A tyrosine in a loop of the target, a DUF2188 domain-containing protein from Pseudomonas, offered its aromatic ring to two loops of a 122-residue nanobody. Nearby strands and loops supplied a mix of small and positively charged side chains. All structures and outcomes described here were computed, not measured by experiment.

Target sequence: MDDYHLSPTYKGWGLKKEGAERTSKRAATKHELVSSLSDFFDGKTASVKIQKADATIEGERTYSRSADANRLRR

Starting nanobody: QVQLVESGGGLVQAGGSLRLSCAASGLTVSDYTMGWFRQAPGKEREFVAAITFLGSTKYADSVKGRFTISRDNSKNTQYLQMNSLKPEDTAVYYCAAGEFLGVRRRSNYEYWGQGTQVTVSS

In silico complex, binder last:
Amino acid sequence: MDDYHLSPTYKGWGLKKEGAERTSKRAATKHELVSSLSDFFDGKTASVKIQKADATIEGERTYSRSADANRLRR
Amino acid sequence: QVQLVESGGGLVQAGGSLRLSCAASGLTVSDYTMGWFRQAPGKEREFVAAITFLGSTKYADSVKGRFTISRDNSKNTQYLQMNSLKPEDTAVYYCAAGEFLGVRRRSNYEYWGQGTQVTVSS
Repeated sequence: MDDYHLSPTYKGWGLKKEGAERTSKRAATKHELVSSLSDFFDGKTASVKIQKADATIEGERTYSRSADANRLRR
Repeated sequence: QVQLVESGGGLVQAGGSLRLSCAASGLTVSDYTMGWFRQAPGKEREFVAAITFLGSTKYADSVKGRFTISRDNSKNTQYLQMNSLKPEDTAVYYCAAGEFLGVRRRSNYEYWGQGTQVTVSS
């Protein structure tokens, strides 16, 4: 399972995988970036630590392969 | 395309001073958390100092009161002023840049310079 941080940057917010060299995804607002995560992690298993604007941890979300099952349920 | 280039290292007697410079290209230093790390032979690279993109400064306990980090946005350069140098400050000093506010871990930083040697003799 991949571990990610969703954290503030100078220009907005970034999603970065633990240990990676580069930021995986960026957005101007936290809401925009959080809203993109289900599509970004579709078919993948990942954990995302979501920070507040002061970089303290707000919470954690887990994404799993069962997202495919949710699509079938429409 | 991001390049960080350190300069200002050298040999100095204990109690002396040095100022390290880190000139950046391919990024704007004021948009980044800029840090300094050091590594002595046989030891792990350790945090020294950082200035965040919000302007907050942080220091390792071993250097507080002796080292001062700053930046000059017009020259796209950060500096580490090192005063009251001790033999235990002898190391290769690395400039680093990260997008986020975390300062103390190597994984907080995406870009690194090649390092400059600082040697403090007794």

Numbering runs sequentially along each chain, without an antibody scheme. Every substitution was made in the nanobody, and each variant was built on and compared with the best design so far, called the template.

The first variant combined D31L in CDR1 with F100Y, L101T and Y111Q in CDR3. D31 had rested on target Y10, while F100 lay across target S7, T9, G14 and K16. L101 met target A55, and Y111 grazed target R22. The modelled interface deteriorated sharply, leaving no reliable pose. Added hydroxyls at 100 and 101 may have been costly, since buried polar groups need partners.

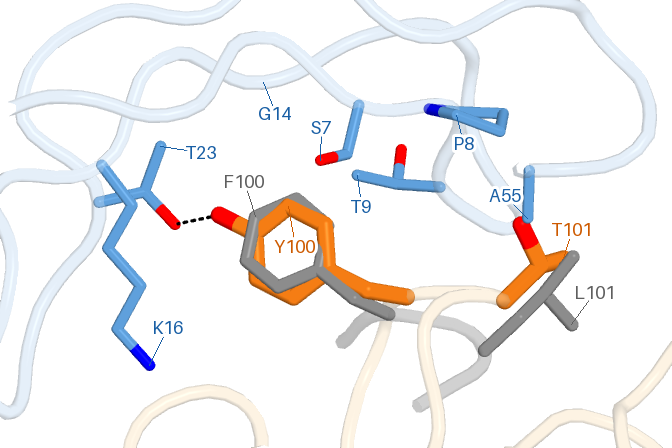
F100Y and L101T near target S7, T9, G14, K16 and A55, with old side chains gray, new ones orange and target residues blue. Dashes in these pictures mark polar contacts in a single prediction; the text counts only contacts that most of the models share.

D31S, F53L, F100G and E110D came next. Besides D31 and F100, these replaced CDR2's F53, which leaned on target T9 and Y10, and CDR3's E110, which formed a salt bridge with target K16. The calculation strongly disfavored the set and could not place it with confidence. All four side chains shrank, probably sacrificing both packing and reach.

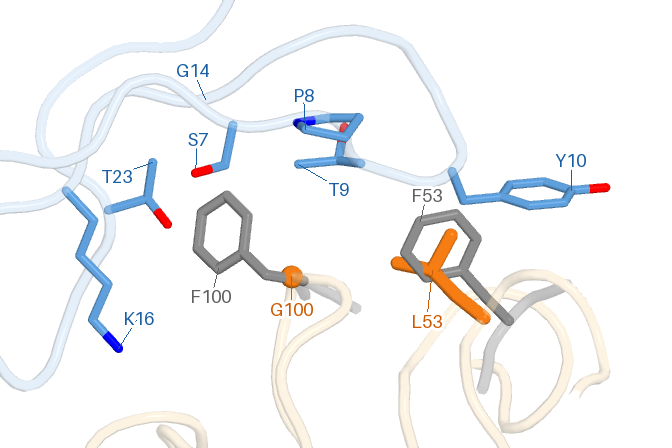
F100G and F53L, overlaid on the template's pose, with target S7, T9, Y10 and K16.

Another variant carried D31G, L101F, R105L and S107N. D31 and L101 touched target Y10 and A55, R105 had no stable partner, and S107 made a backbone hydrogen bond to target K16. The changes were predicted to diminish binding, though less severely than the earlier sets. With no dependable pose, the cause remained unclear.

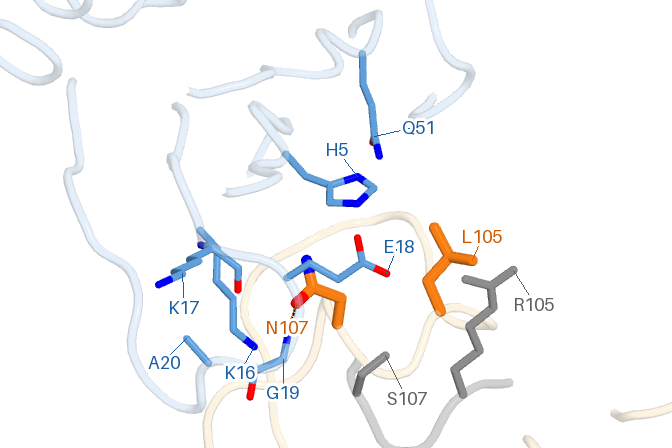
S107N and R105L near target K16, E18 and G19.

E99V, F100H and L101F altered three consecutive CDR3 residues. Next to the packing pair F100 and L101, E99 had hydrogen-bonded to target T23 and formed a salt bridge with target R26. The modelled interface deteriorated badly, and its geometry became uncertain. Valine can make neither polar interaction, and histidine is smaller and more polar than phenylalanine, so either could have contributed.

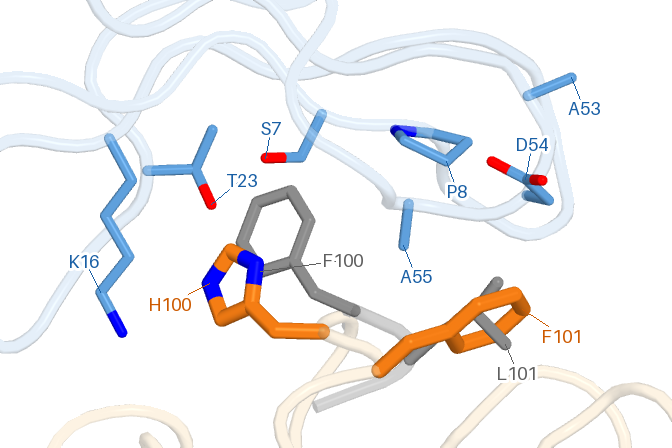
F100H and L101F, superimposed on the template's pose, near target S7, K16 and A55.

F53W and L54M in CDR2 were paired with S107T and N108E. F53 had covered target T9 and Y10, and S107 had bonded to target K16, whereas L54 and N108 lacked steady contacts. The calculation favored this variant, which became the template. W53 reached target P8 as well as T9 and Y10, and T107 kept the backbone bond while packing against target G19. M54 and E108 found no lasting partners, and E110 lost its bridge to target K16. The broader tryptophan ring and the extra methyl of threonine plausibly improved packing, though neither was tested alone.

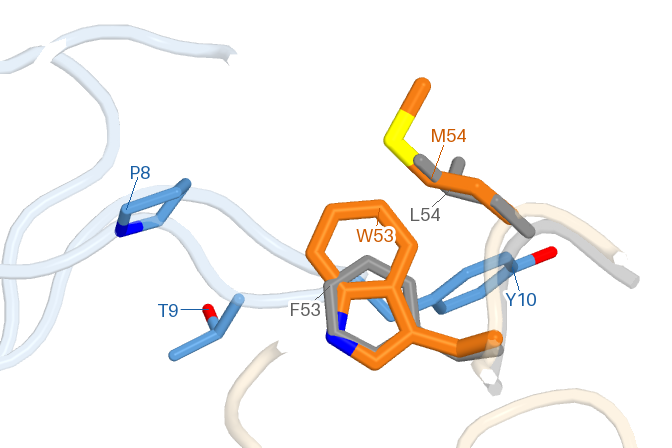
F53W and L54M beside target P8, T9 and Y10.

The next substitutions were F100I, L101D, R105K and Y111F. In the new template, F100 also reached target H5, and R105 paired with target E18. L101 still met target A55, and Y111 brushed target R22. Predicted binding fell steeply, with no trustworthy pose. Losing the flat ring and putting a charge against an alanine were likelier causes than the two conservative changes.

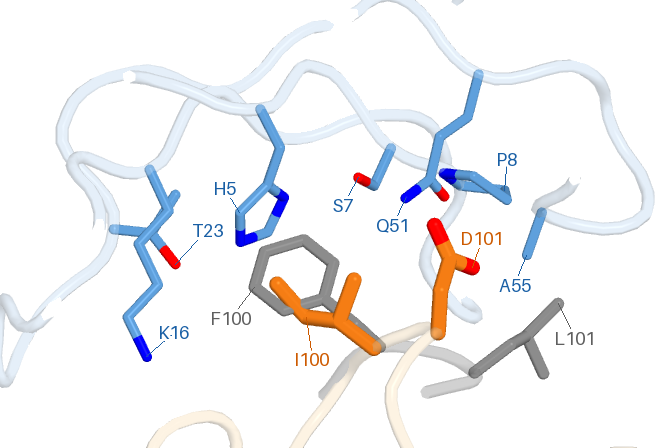
F100I and L101D, laid onto the template's pose, near target H5, S7, K16 and A55.

E99K and E110K reversed two charges, alongside L101I at the contact with target A55. E99 had engaged target T9, T23 and R26, and E110 now bridged to target R22. This combination was heavily disfavored, and no clear arrangement emerged. Lysines facing two arginines would be expected to replace attraction with repulsion.

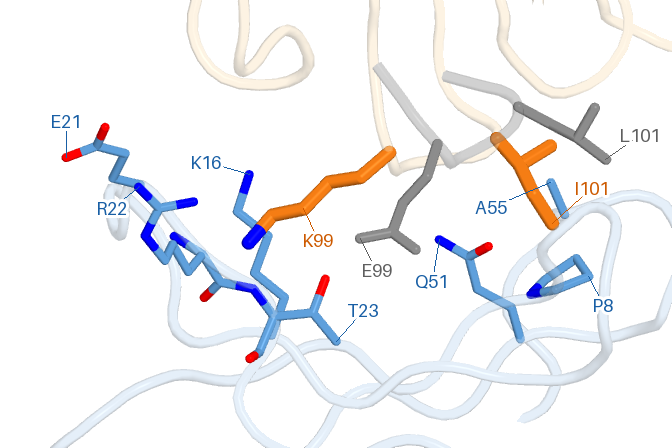
E99K and L101I, overlaid on the template's pose, near target R22, T23 and A55.

D31M, G102S and R105I followed. D31 had sat against target Y10, CDR3's G102 had no steady contact, and R105 held its salt bridge with target E18. Together they were predicted to boost binding greatly, and the variant became the template. M31 packed on target Y10, while S102 and I105 made no stable contacts. Elsewhere, E108 gained a hydrogen bond to target H5 and packing on target H5 and K16, as T107 lost its backbone bond. Methionine may suit an aromatic face better than aspartate does, and CDR3 may have settled differently, but the contributions could not be separated.

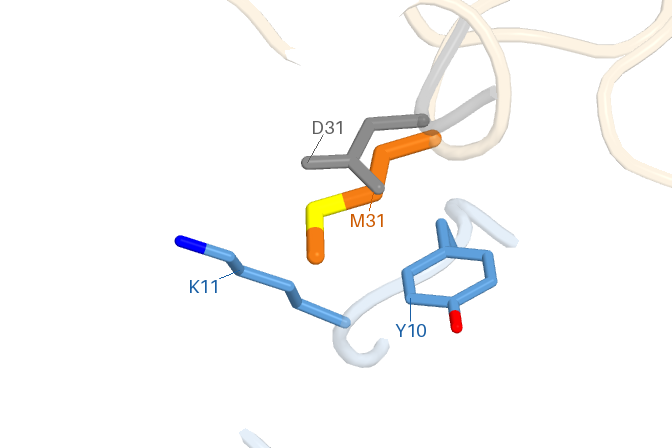
D31M beside target Y10 and K11.

W53Y, E99K and F100L were then tried together. W53 had spanned target P8 to Y10, E99 had paired with target R26, and F100 had covered the strand surface around target S7 and G14. The modelled interface deteriorated markedly, without a credible pose. Two smaller side chains and a reversed charge probably weakened neighboring contacts at once.

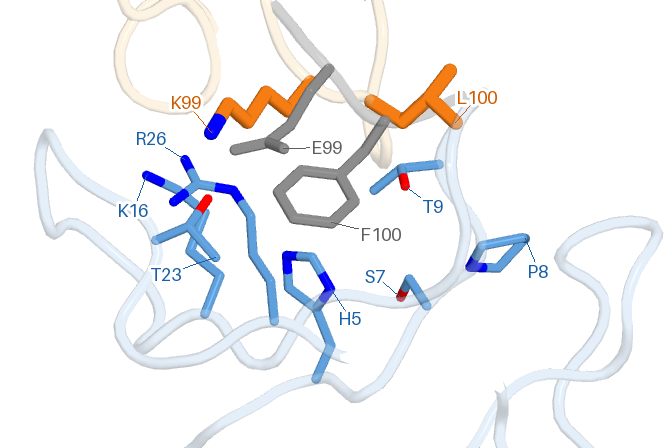
E99K and F100L, superimposed on the template's pose, with target S7, T9, K16 and R26.

S30R, F100W and E108R each introduced a larger residue. CDR1's S30 had only skimmed target Y10, while F100 and E108 both touched target H5 and K16. The calculation came out firmly against them and gave no secure placement. Tryptophan may have overfilled the space, and arginine at 108 would put a positive charge beside the target's lysine.

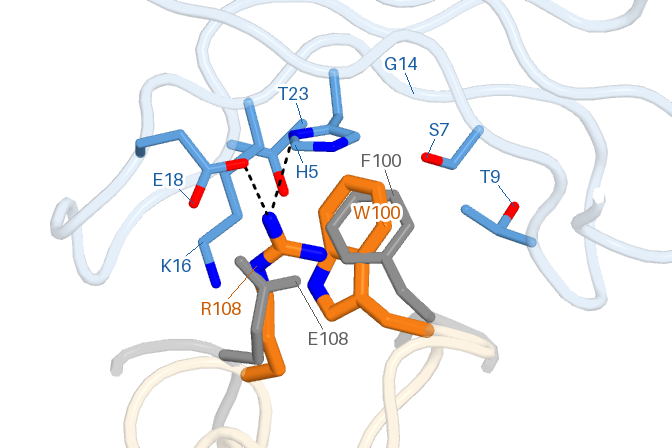
F100W and E108R near target H5, S7, K16 and E18.

Another set comprised W53F, E99D, E108D and E110M. W53 had covered target P8 to Y10, and the three glutamates had reached target R26, H5 and R22, respectively. Binding was predicted to diminish greatly, and the pose was unresolved. Aspartate keeps the charge but is one carbon shorter, so reach may matter, although the smaller ring and lost charge at 110 could also account for the result.

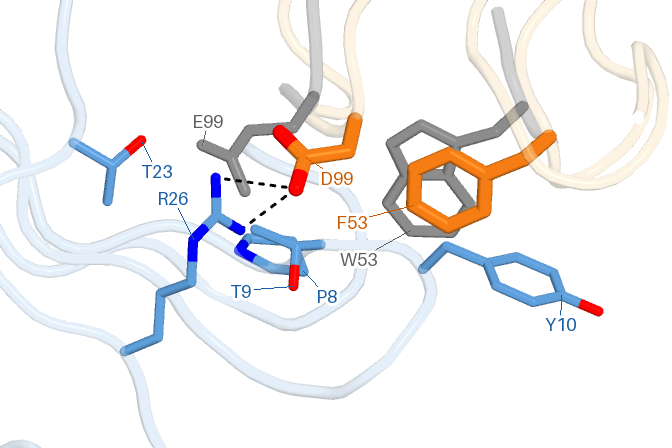
E99D and W53F with target P8, Y10, T23 and R26.

S30A, E99P, T107R and E110K replaced a light touch on target Y10, packing on target G19 and the salt bridges to target R26 and R22. The modelled interface suffered heavily, yielding no convincing pose. Two acids gave way and two positive charges arrived, probably a poor match for this basic patch, and proline could have strained CDR3.

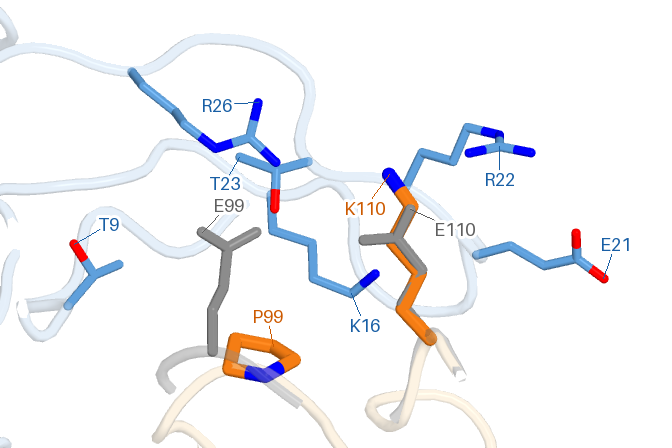
E99P and E110K, laid onto the template's pose, near target R22, T23 and R26.

S30V, F100I, L101F and E110Q changed the residues facing target Y10, the strand surface, A55 and R22, in that order. They were strongly disfavored, and the nanobody could not be positioned reliably. Moving the aromatic ring one place along the loop apparently did not compensate, and glutamine cannot form a salt bridge.

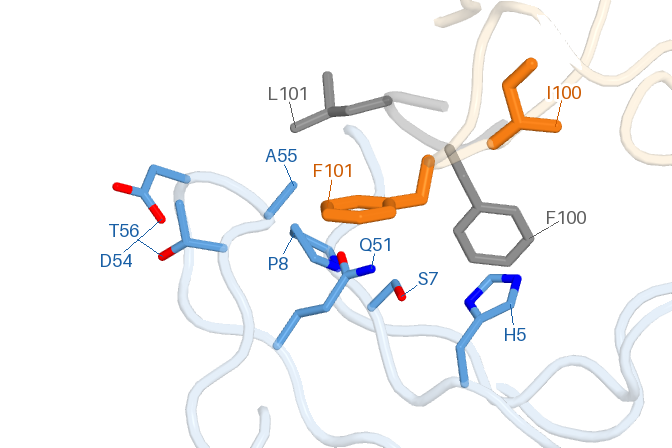
F100I and L101F, overlaid on the template's pose, near target H5, S7 and A55.

E99L, F100W and L101R revisited the stretch that contacted target T23 and R26, the strands and A55. A large drop in predicted binding followed, with no settled pose. Leucine cannot replace the carboxylate's bonds, and the two bulkier residues may have crowded the surface.

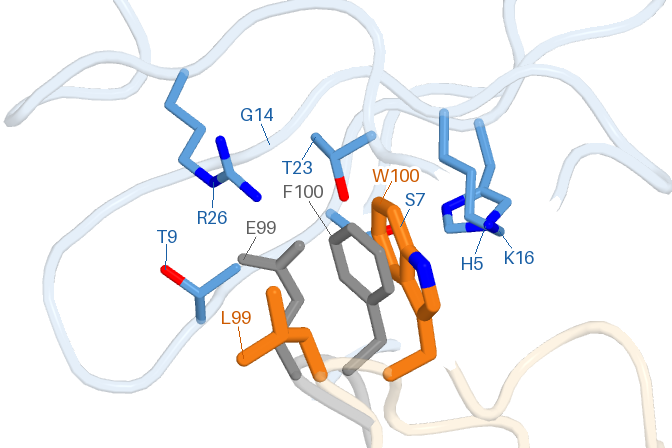
F100W and E99L, superimposed on the template's pose, with target S7, K16, T23 and R26.

S30V, E99S, F100Y and E108D came next. S30 had grazed target Y10, E99 had bridged to target R26, and F100 and E108 had shared target H5 and K16. The modelled interface deteriorated substantially, and its contacts could not be trusted. Shortening both glutamates may have left their partners out of reach, while the tyrosine hydroxyl needed room.

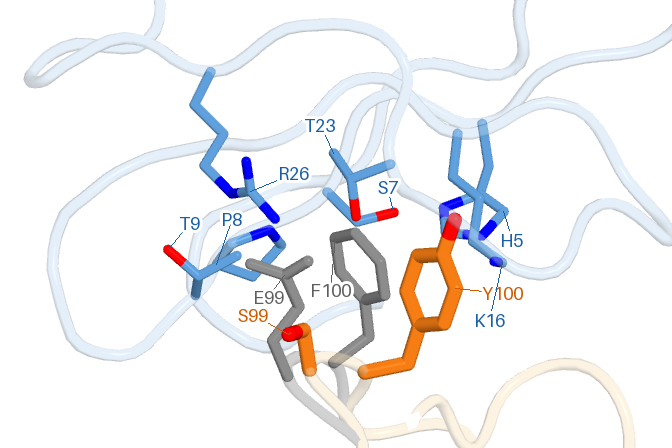
F100Y and E99S, laid onto the template's pose, near target H5, S7, T23 and R26.

M31G, T107G and E110Q replaced the residues packing on target Y10 and G19 and bridging to target R22. The calculation disfavored them by a wide margin, although a pose persisted. G31 scarcely touched target Y10, Q110 merely brushed target K16 and E21, and E108 stopped packing on target K16. G107 regained the backbone bond to that lysine, apparently too little to offset the lost packing and salt bridge.

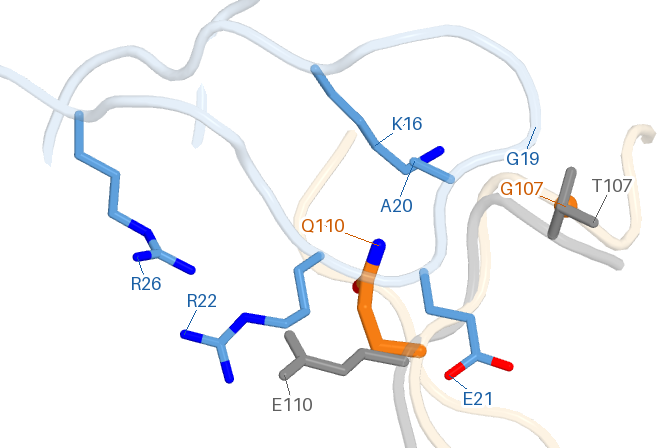
E110Q and T107G with target K16, G19, E21 and R22.

S30L, L101P and T107I altered a marginal contact with target Y10 and the packing on target A55 and G19. They were predicted to diminish binding severely, and no firm pose remained. Proline might have distorted the backbone beside F100, but there were no contacts to confirm it.

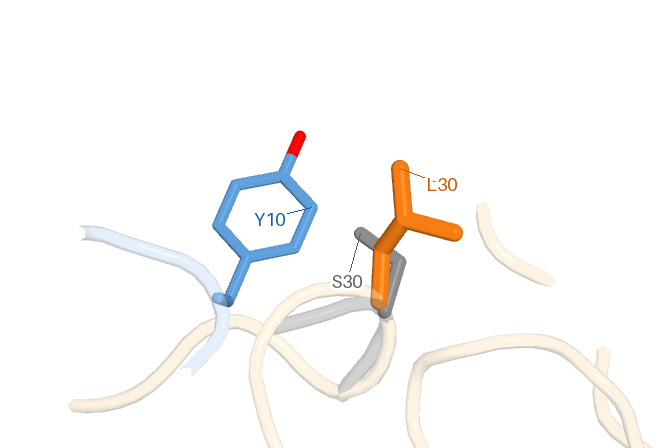
S30L, overlaid on the template's pose, beside target Y10.

M31R, M54L, T107S and E108N were also combined. M31 had packed on target Y10, M54 had grazed target A53, T107 had met target G19, and E108 had engaged target H5 and K16. The modelled interface deteriorated greatly, yet many contacts survived. R31 still packed on target Y10, and N108 still bonded to target H5 and packed on K16. S107 kept the packing on target G19 and added hydrogen bonds involving the backbone with target K16 and G19, while L54 had no steady partner. These contacts did not explain the decline, though a more positive nanobody may suit this site poorly.

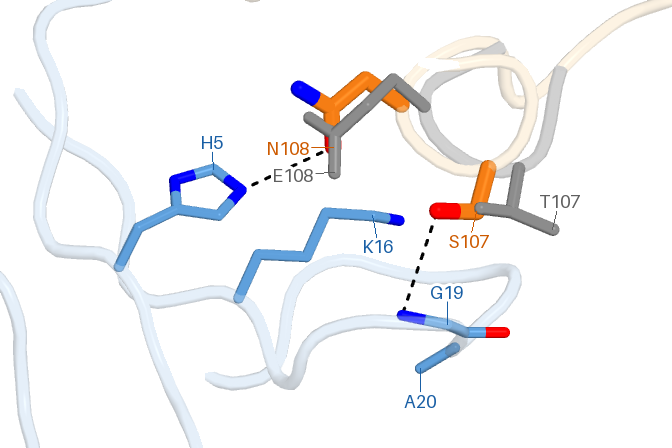
T107S and E108N with target H5, K16 and G19.

The best design overall carried F53W, L54M, S107T and N108E, together with D31M, G102S and R105I. It was strongly favored over the starting nanobody and had a confidently predicted interface.

Final nanobody: QVQLVESGGGLVQAGGSLRLSCAASGLTVSMYTMGWFRQAPGKEREFVAAITWMGSTKYADSVKGRFTISRDNSKNTQYLQMNSLKPEDTAVYYCAAGEFLSVRIRTEYEYWGQGTQVTVSS

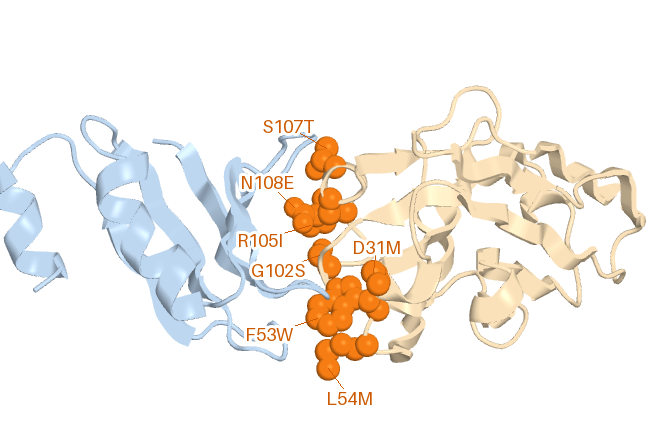
The whole final complex, with the target pale blue, the nanobody pale orange and side chains that differ from the start shown as orange spheres.

Because substitutions always came in groups, the preferences at single positions are inferences. The predictions favored a compact hydrophobic center in CDR3, with F100 across target H5, S7, T9, G14 and K16, and L101 against target A55. At the target's tyrosine loop they favored a broad ring, W53, over P8 to Y10, and a flexible nonpolar side chain, M31, on Y10. A small T107 fitted against target G19.

Around this packing, the calculations favored full-length glutamates: E99 for target T23 and R26, E108 for target H5 and K16, and E110 for target R22. Every variant that replaced E99, F100, L101 or E110 was disfavored, even when that substitution was conservative. The predictions argued against shortening or neutralizing the acids, adding positive charge opposite the target's arginines and lysine, and giving up packing for an extra hydrogen bond.